# Nanobody variants against an ArsR/SmtB family transcription factor

The target, a bacterial ArsR/SmtB family metalloregulator: MQNEIQLFKALSDSTRLRMLLLLLNNGELCVCDLMGSLDIPQSTASRHLALLRNAGLVDGERHGTWMYYRLVENQTLGSTLLAGVKQHCSGLETAIKDQQRCLEFLRSKNSSPCRIENNRQEQ

The starting nanobody (VHH): EVQLVESGGGVVQPGGSLRLSCAASGFTDPPYSMYWYRQAAGIERELIASIRRLGSTYYVDSVKGRFTISRDNSENTMYLQMNSLRAEDTGLYYCAARIRVDDVRIRKYWGQGTLVTVSS

Structure prediction before any mutation:
């Protein structure tokens, strides 16, 4: 029962649900993609990703100096719960806006997969 | 029936160029990410370049500036333009892609590889 309880605890957070929906929709995202899509600091994104990884919901892969995250591919309670999250939450205004911001952020990246431009002022 | 088919490998002199292609088929939703990996003899397969569906790219430092990855989403084909080739670029080049298989799962698929030999 301990593994199941940790899984439900990992899902019971607004930011983590939003991250999971973004990963469901886009496949593989780095920390800066999540920061830009959700408008959160790096420390917040990294903490939530660690919680999701510890619960067995996400896995990381290194591309050079940056970590990319994806949903764990398995046939567990996690996969069943994520299907429910997608069915019930994908239509919510927050989820739709997050996905729109994510796509805009991904289109703006040119030279680095994890380059953040939020500190720049364009003329 | 997902298939990834590489082509364009061959023998080339140092300083030369080759263009690799990877044709992807057998899916309804286009690949989220596509990758080129390289495997030299006796070494683990290494990621050398990737491109996401919206065009963002990654290159390992040893190929940056010499190799260019691109994808044609209408043809589900990825390319690797390799310029200024060196002897250490010799190896088996693999295409890989992440493709959605159901509502929650995205799976990584591999091609069979194409051999690139850079020699005098």
């Amino acid at each position: 029962m301990q593994n199941e309880i940790q899984l439900f605890k990992a899902l019971s957070d607004s930011t983590r649900l939003r991250m999971l929906l973004l990963l469901l929709n886009n496949g593989e995202l780095c920390v800066c993609d999540l920061m830009g899509s959700l408008d959160i600091p790096q420390s917040t994104a990294s903490r939530h990703l660690a919680l999701l990884r510890n619960a067995g919901l996400v896995d990381g892969e290194r591309h050079g100096t940056w970590m990319y995250y994806r949903l764990v591919e398995n046939q567990t309670l996690g996969s069943t719960l994520l299907a429910g999250v997608k069915q019930h939450c994908s239509g919510l205004e927050t989820a739709i806006k997050d996905q729109q911001r994510c796509l805009e952020f991904l289109r703006s990246k040119n030279s680095s997969p994890c380059r953040i431009e939020n500190n720049r002022q364009e003329q | 029936e997902v298939q990834l088919v590489e082509s364009g490998g061959g023998v080339v002199q140092p300083g030369g160029s080759l263009r690799l292609s990877c044709a992807a088929s057998g899916f309804t939703d286009p690949p989220y990410s596509m990758y080129w990996y390289r495997q030299a003899a006796g070494i683990e397969r290494e990621l050398i370049a990737s491109i996401r569906r919206l065009g963002s790219t990654y290159y390992v430092d040893s190929v940056k500036g010499r190799f260019t990855i691109s994808r044609d989403n209408s043809e589900n084909t990825m390319y690797l333009q390799m310029n200024s080739l060196r002897a250490e670029d010799t190896g088996l080049y693999y295409c890989a892609a992440r493709i959605r298989v159901d509502d929650v799962r995205i799976r990584k698929y591999w091609g069979q590889g194409t051999l690139v030999t850079v020699s005098s």

The site centered on target residues Leu23 to Cys30, where a helix ran into a loop. Around them lay strands carrying Glu61, His63 and Arg70, a loop with Glu73, and helices bearing Asp33, Lys86 and Leu106.

Numbering is sequential along each chain and follows no antibody scheme. All structures and binding outcomes were predicted, and none was checked by experiment. Each mutant was compared with the baseline, the best design up to that point.

## 1. Tyrosine 32 to phenylalanine

In CDR1, Tyr32 rested against target Asn25, Asn26 and Gly27 and hydrogen-bonded to the Asn25 backbone. Here phenylalanine raised predicted binding, and the mutant became the baseline.

Phe32 kept the packing without the hydrogen bond, and binder Arg52 lost its bond to the target Glu28 backbone. These losses did not explain the gain, though the hydroxyl may have cost more to desolvate than its bond repaid.

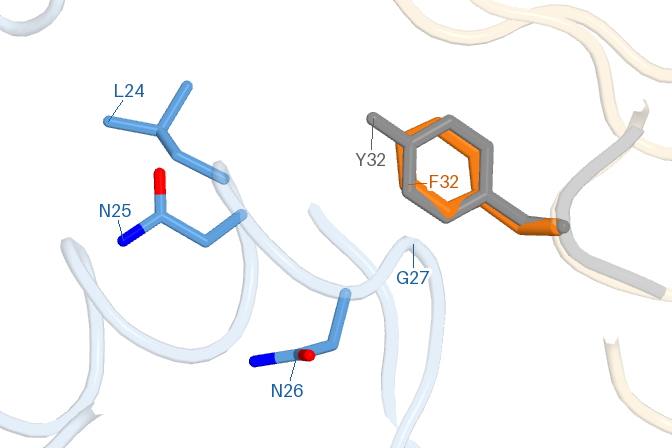
Tyrosine 32 (gray) to phenylalanine (orange), with target Leu24 to Gly27 in blue. Each close-up shows one of several predicted models, with close polar atoms joined by dashes; the discussion ignores those that don't recur across predictions.

## 2. Phenylalanine 32 to glutamine

The Phe32 ring lay across target Asn25 to Gly27. Versus the baseline, the glutamine mutant was predicted to be a far weaker binder.

It could not be placed reliably on the target. A flexible, polar amide was probably a poor substitute for a flat ring.

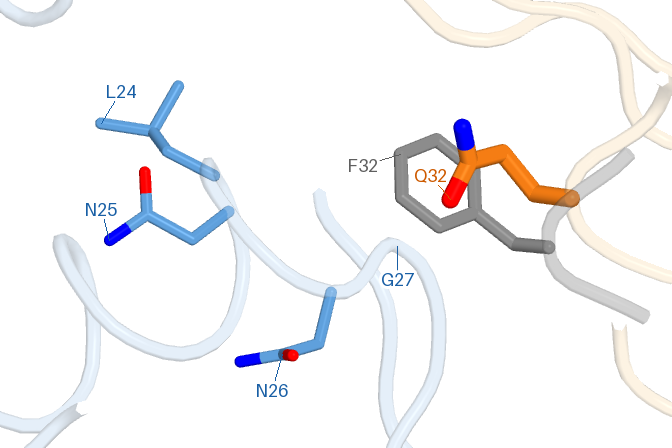
Phenylalanine 32 to glutamine, beside target Leu24 to Gly27.

## 3. Phenylalanine 32 to leucine

The same ring, covering target Asn25 to Gly27, gave way to a branched aliphatic group. This replacement yielded a much looser binder in the prediction, so Phe32 stayed.

No dependable binding mode emerged. Since tyrosine and phenylalanine both fitted, the position seemed to need an aromatic face beyond simple hydrophobicity.

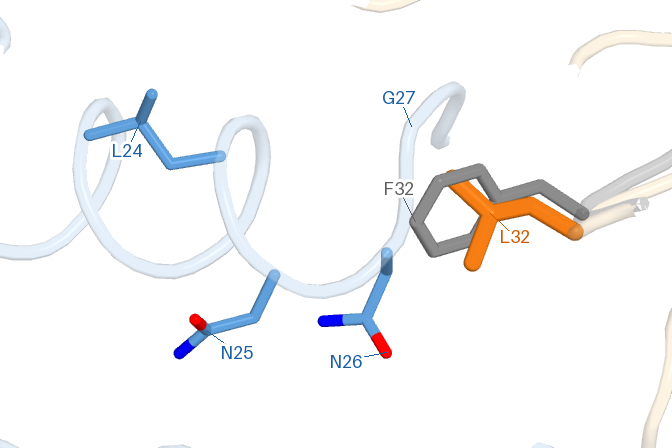
Phenylalanine 32 to leucine, beside target Leu24 to Gly27.

## 4. Serine 56 to aspartate

Ser56 in CDR2 only grazed target Lys109 and Asn110. According to the model, aspartate likely enhanced binding, and it was carried forward.

Asp56 lightly touched target Lys109 and Pro113, while binder Arg52 regained its bond to the target Glu28 backbone and stopped packing against target Tyr68. A negative charge may have eased repulsion between binder Arg52 and target Lys109.

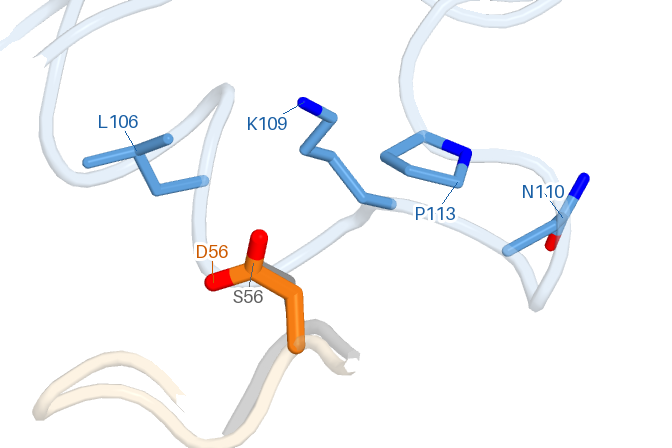
Serine 56 to aspartate, near target Lys109, Asn110 and Pro113.

## 5. Arginine 100 to tyrosine

Arg100 in CDR3 hydrogen-bonded to the target Leu24 backbone, close to the positive charge of target Lys86. Here tyrosine sharply lowered predicted binding.

The complex was too uncertain to interpret. Arginine's bond to the backbone probably mattered more than any repulsion from the lysine.

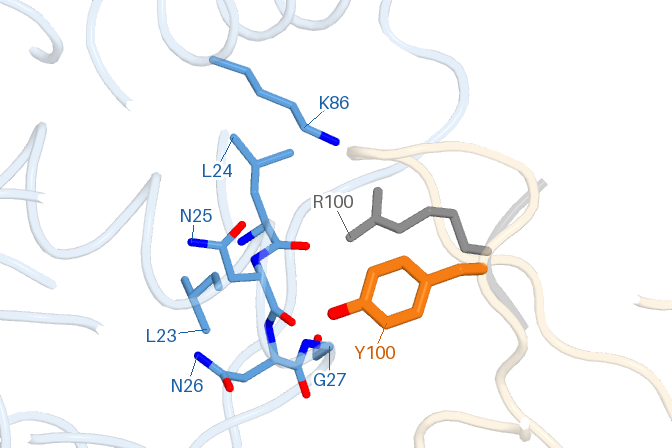
Arginine 100 to tyrosine, overlaid on the baseline pose near target Leu24 and Lys86.

## 6. Lysine 108 to arginine

In the baseline, Lys108 of CDR3 made only marginal contact with target Glu61. The arginine mutant was predicted to be the weaker binder of the two.

Arg108 formed a salt bridge with target Glu61 and a backbone hydrogen bond to target Glu73. However, it approached target Arg70, and binder Arg98 lost its own bridge to that Glu61, suggesting that positive charges had become crowded.

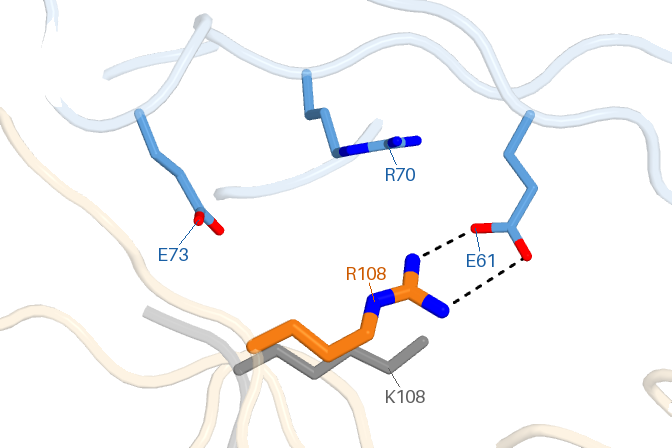
Lysine 108 to arginine, with target Glu61, Arg70 and Glu73.

## 7. Arginine 107 to proline

Arg107 in CDR3 leaned against target Glu73. Proline at this position yielded a far looser modelled binder.

The mutant had no trustworthy placement on the target. Proline restricts the backbone and lacks an amide hydrogen, so it may have distorted CDR3.

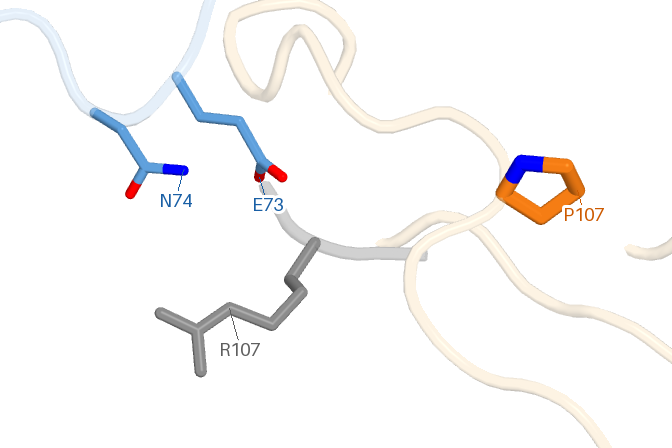
Arginine 107 to proline, overlaid on the baseline pose near target Glu73 and Asn74.

## 8. Arginine 98 to leucine

Arg98 in CDR3 formed salt bridges with target Glu28 and Glu61 and lay against the like-charged target Arg70. By the model's account, leucine likely enhanced binding greatly, and this mutant became the baseline.

Leu98 nestled against target Gly27, Glu28 and Arg70. Binder Ile106 gained contact with target Leu24, and binder Lys108 now sat near target Arg70. Nonpolar packing apparently suited this spot better than salt bridges that came with two arginines pressed together.

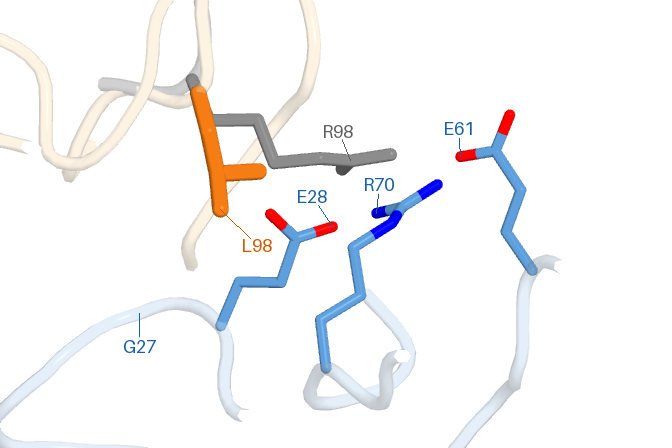
Arginine 98 to leucine, among target Gly27, Glu28, Glu61 and Arg70.

## 9. Arginine 107 to lysine

In the new baseline, Arg107 both touched target Glu73 and formed a salt bridge with it. Here lysine kept predicted binding steady, and the baseline stood.

Lys107 retained the packing without the bridge, which suggested that the ion pair contributed little.

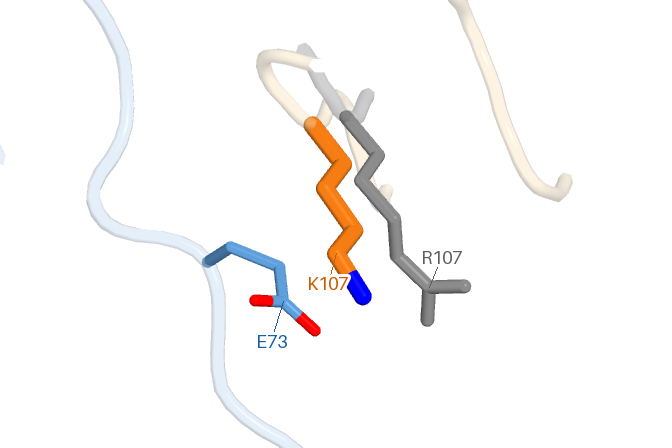
Arginine 107 to lysine, beside target Glu73.

## 10. Arginine 52 to leucine

Arg52 in CDR2 bonded to the target Glu28 backbone and formed a salt bridge with target Asp33, near target Lys109. Against the baseline, the leucine mutant was computed to be much the weaker binder.

Leu52 merely brushed target Glu28 and Tyr68, and binder Arg105 lost its packing against target Glu73. Leucine could supply neither of arginine's polar bonds, which probably accounted for the drop.

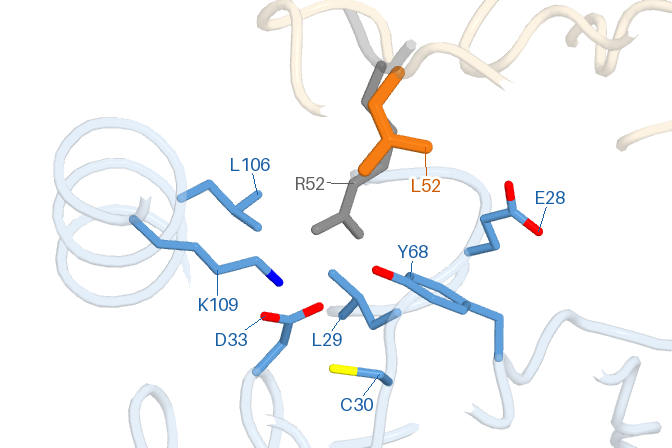
Arginine 52 to leucine, with target Glu28, Asp33, Tyr68 and Lys109.

## 11. Aspartate 103 to glutamate

Asp103 in CDR3 held target Lys86 through packing, a backbone hydrogen bond and a salt bridge. Glutamate yielded a binder predicted to match the baseline and was not adopted.

Glu103 kept everything except the salt bridge, so that interaction appeared dispensable.

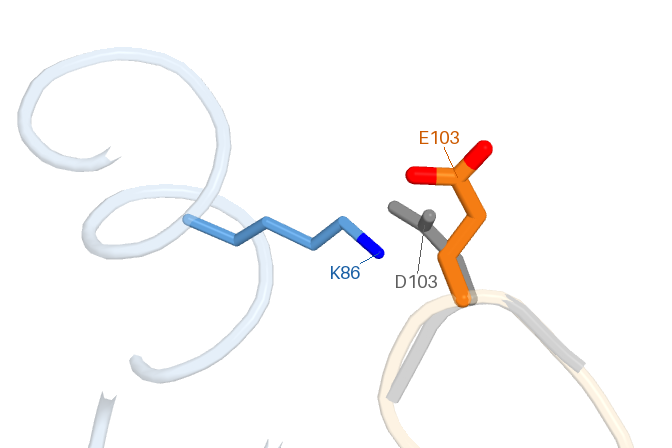
Aspartate 103 to glutamate, beside target Lys86.

## 12. Leucine 54 to isoleucine

Leu54 in CDR2 sat against Leu106 on a target helix. Going by the model, isoleucine likely had no effect on binding, and leucine remained.

Ile54 touched target Leu106 and also Arg107. Either isomer seemed able to supply the hydrophobic contact.

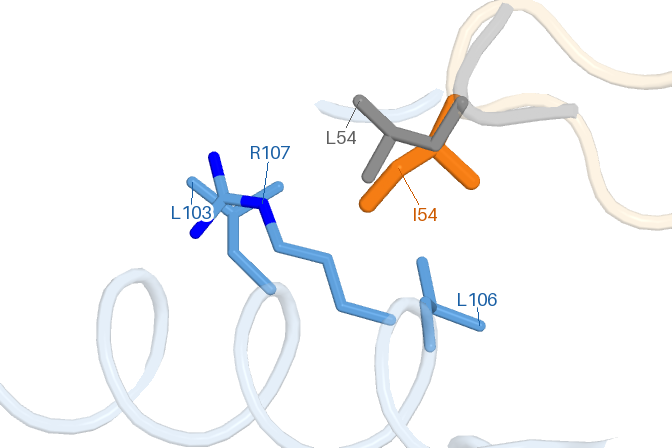
Leucine 54 to isoleucine, facing target Leu103, Leu106 and Arg107.

## 13. Valine 104 to methionine

Val104 in CDR3 occupied a nonpolar patch formed by target Leu24, Leu82 and Ala83. Here methionine left computed binding level, and valine was retained.

Met104 covered the same patch and reached target Lys86. That lysine was no longer close to binder Arg100 but lost its hydrogen bond with the backbone of binder Asp103, so gains and losses may have cancelled.

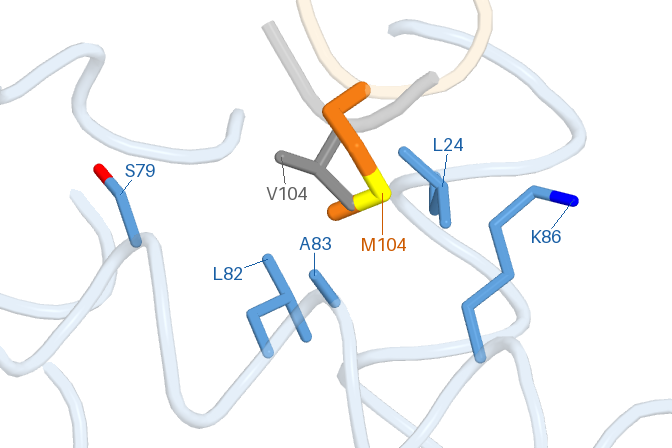
Valine 104 to methionine, with target Leu24, Leu82, Ala83 and Lys86.

## 14. Arginine 107 to valine

Arg107 lay along target Glu73 and paired with its charge. Versus the baseline, the valine mutant was predicted to bind equally well, and it was not carried forward.

Val107 still touched target Glu73, while binder Arg105 stopped packing there and binder Lys108 was no longer near target Arg70. With lysine and valine both tolerated, proline's effect looked more like a backbone problem than a missing charge.

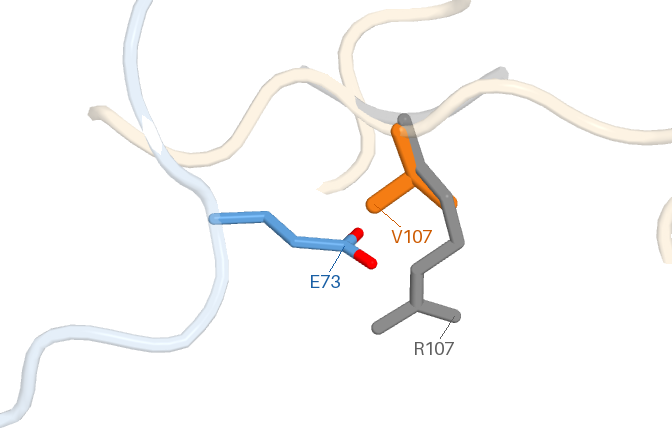
Arginine 107 to valine, beside target Glu73.

## 15. Aspartate 103 to asparagine

Asp103 engaged target Lys86 with both its backbone and its charged side chain. The neutral amide yielded an equivalent binder in the prediction, leaving the baseline unchanged.

Asn103 kept the backbone bond and exchanged the salt bridge for a hydrogen bond. Binder Arg105 gained contact with target Gln75, and binder Ile106 lost its packing against target Leu24. Charge at position 103 appeared optional.

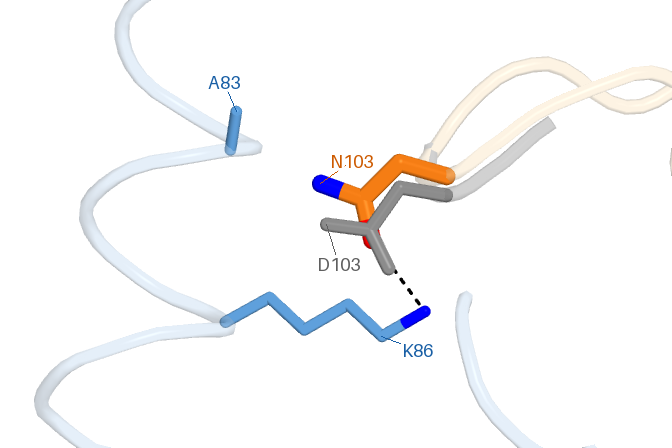
Aspartate 103 to asparagine, near target Ala83 and Lys86.

## 16. Leucine 54 to lysine

Leu54 made a hydrophobic contact with target Leu106. The model indicated that lysine likely diminished binding.

Lys54 lost that packing and only skimmed target Leu103. A charged side chain probably suited this nonpolar surface less than leucine or isoleucine did.

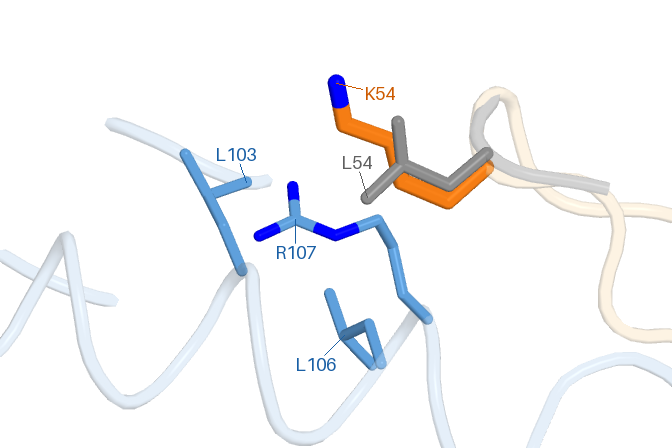
Leucine 54 to lysine, facing target Leu103, Leu106 and Arg107.

## The best design and what the target favored

Mutant 8 was the best design, with far better predicted binding than the start. It combined tyrosine 32 to phenylalanine, serine 56 to aspartate and arginine 98 to leucine.

Its sequence: EVQLVESGGGVVQPGGSLRLSCAASGFTDPPFSMYWYRQAAGIERELIASIRRLGDTYYVDSVKGRFTISRDNSENTMYLQMNSLRAEDTGLYYCAALIRVDDVRIRKYWGQGTLVTVSS

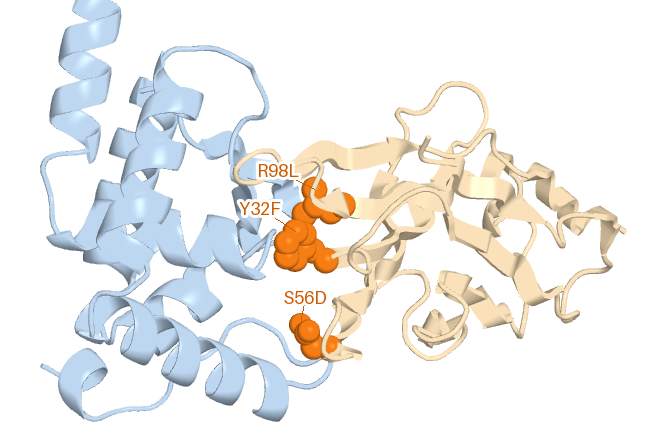
The final complex, with the target pale blue, the binder pale orange and the side chains that differ from the start as orange spheres.

Around target Gly27, the predictions favored an aromatic ring at binder position 32, preferably phenylalanine, and leucine over arginine at 98. They favored arginines at 52 and 100, both bonding to the target backbone, with Arg52 also pairing with target Asp33. Aspartate was preferred at 56, near target Lys109, and a branched hydrophobic residue at 54, against target Leu106.

Binder positions 103, 104 and 107 were more forgiving, accepting an acid or amide, valine or methionine, and arginine, lysine or valine, respectively. Binder Ser33, Tyr35, Tyr37 and Tyr58 also hydrogen-bonded to the target in the final model but were never varied.

The predictions argued against glutamine or leucine at 32, leucine at 52, tyrosine at 100 and proline at 107, and less severely against lysine at 54 and arginine at 108. Near target Arg70, they disfavored binder arginines even when these formed salt bridges.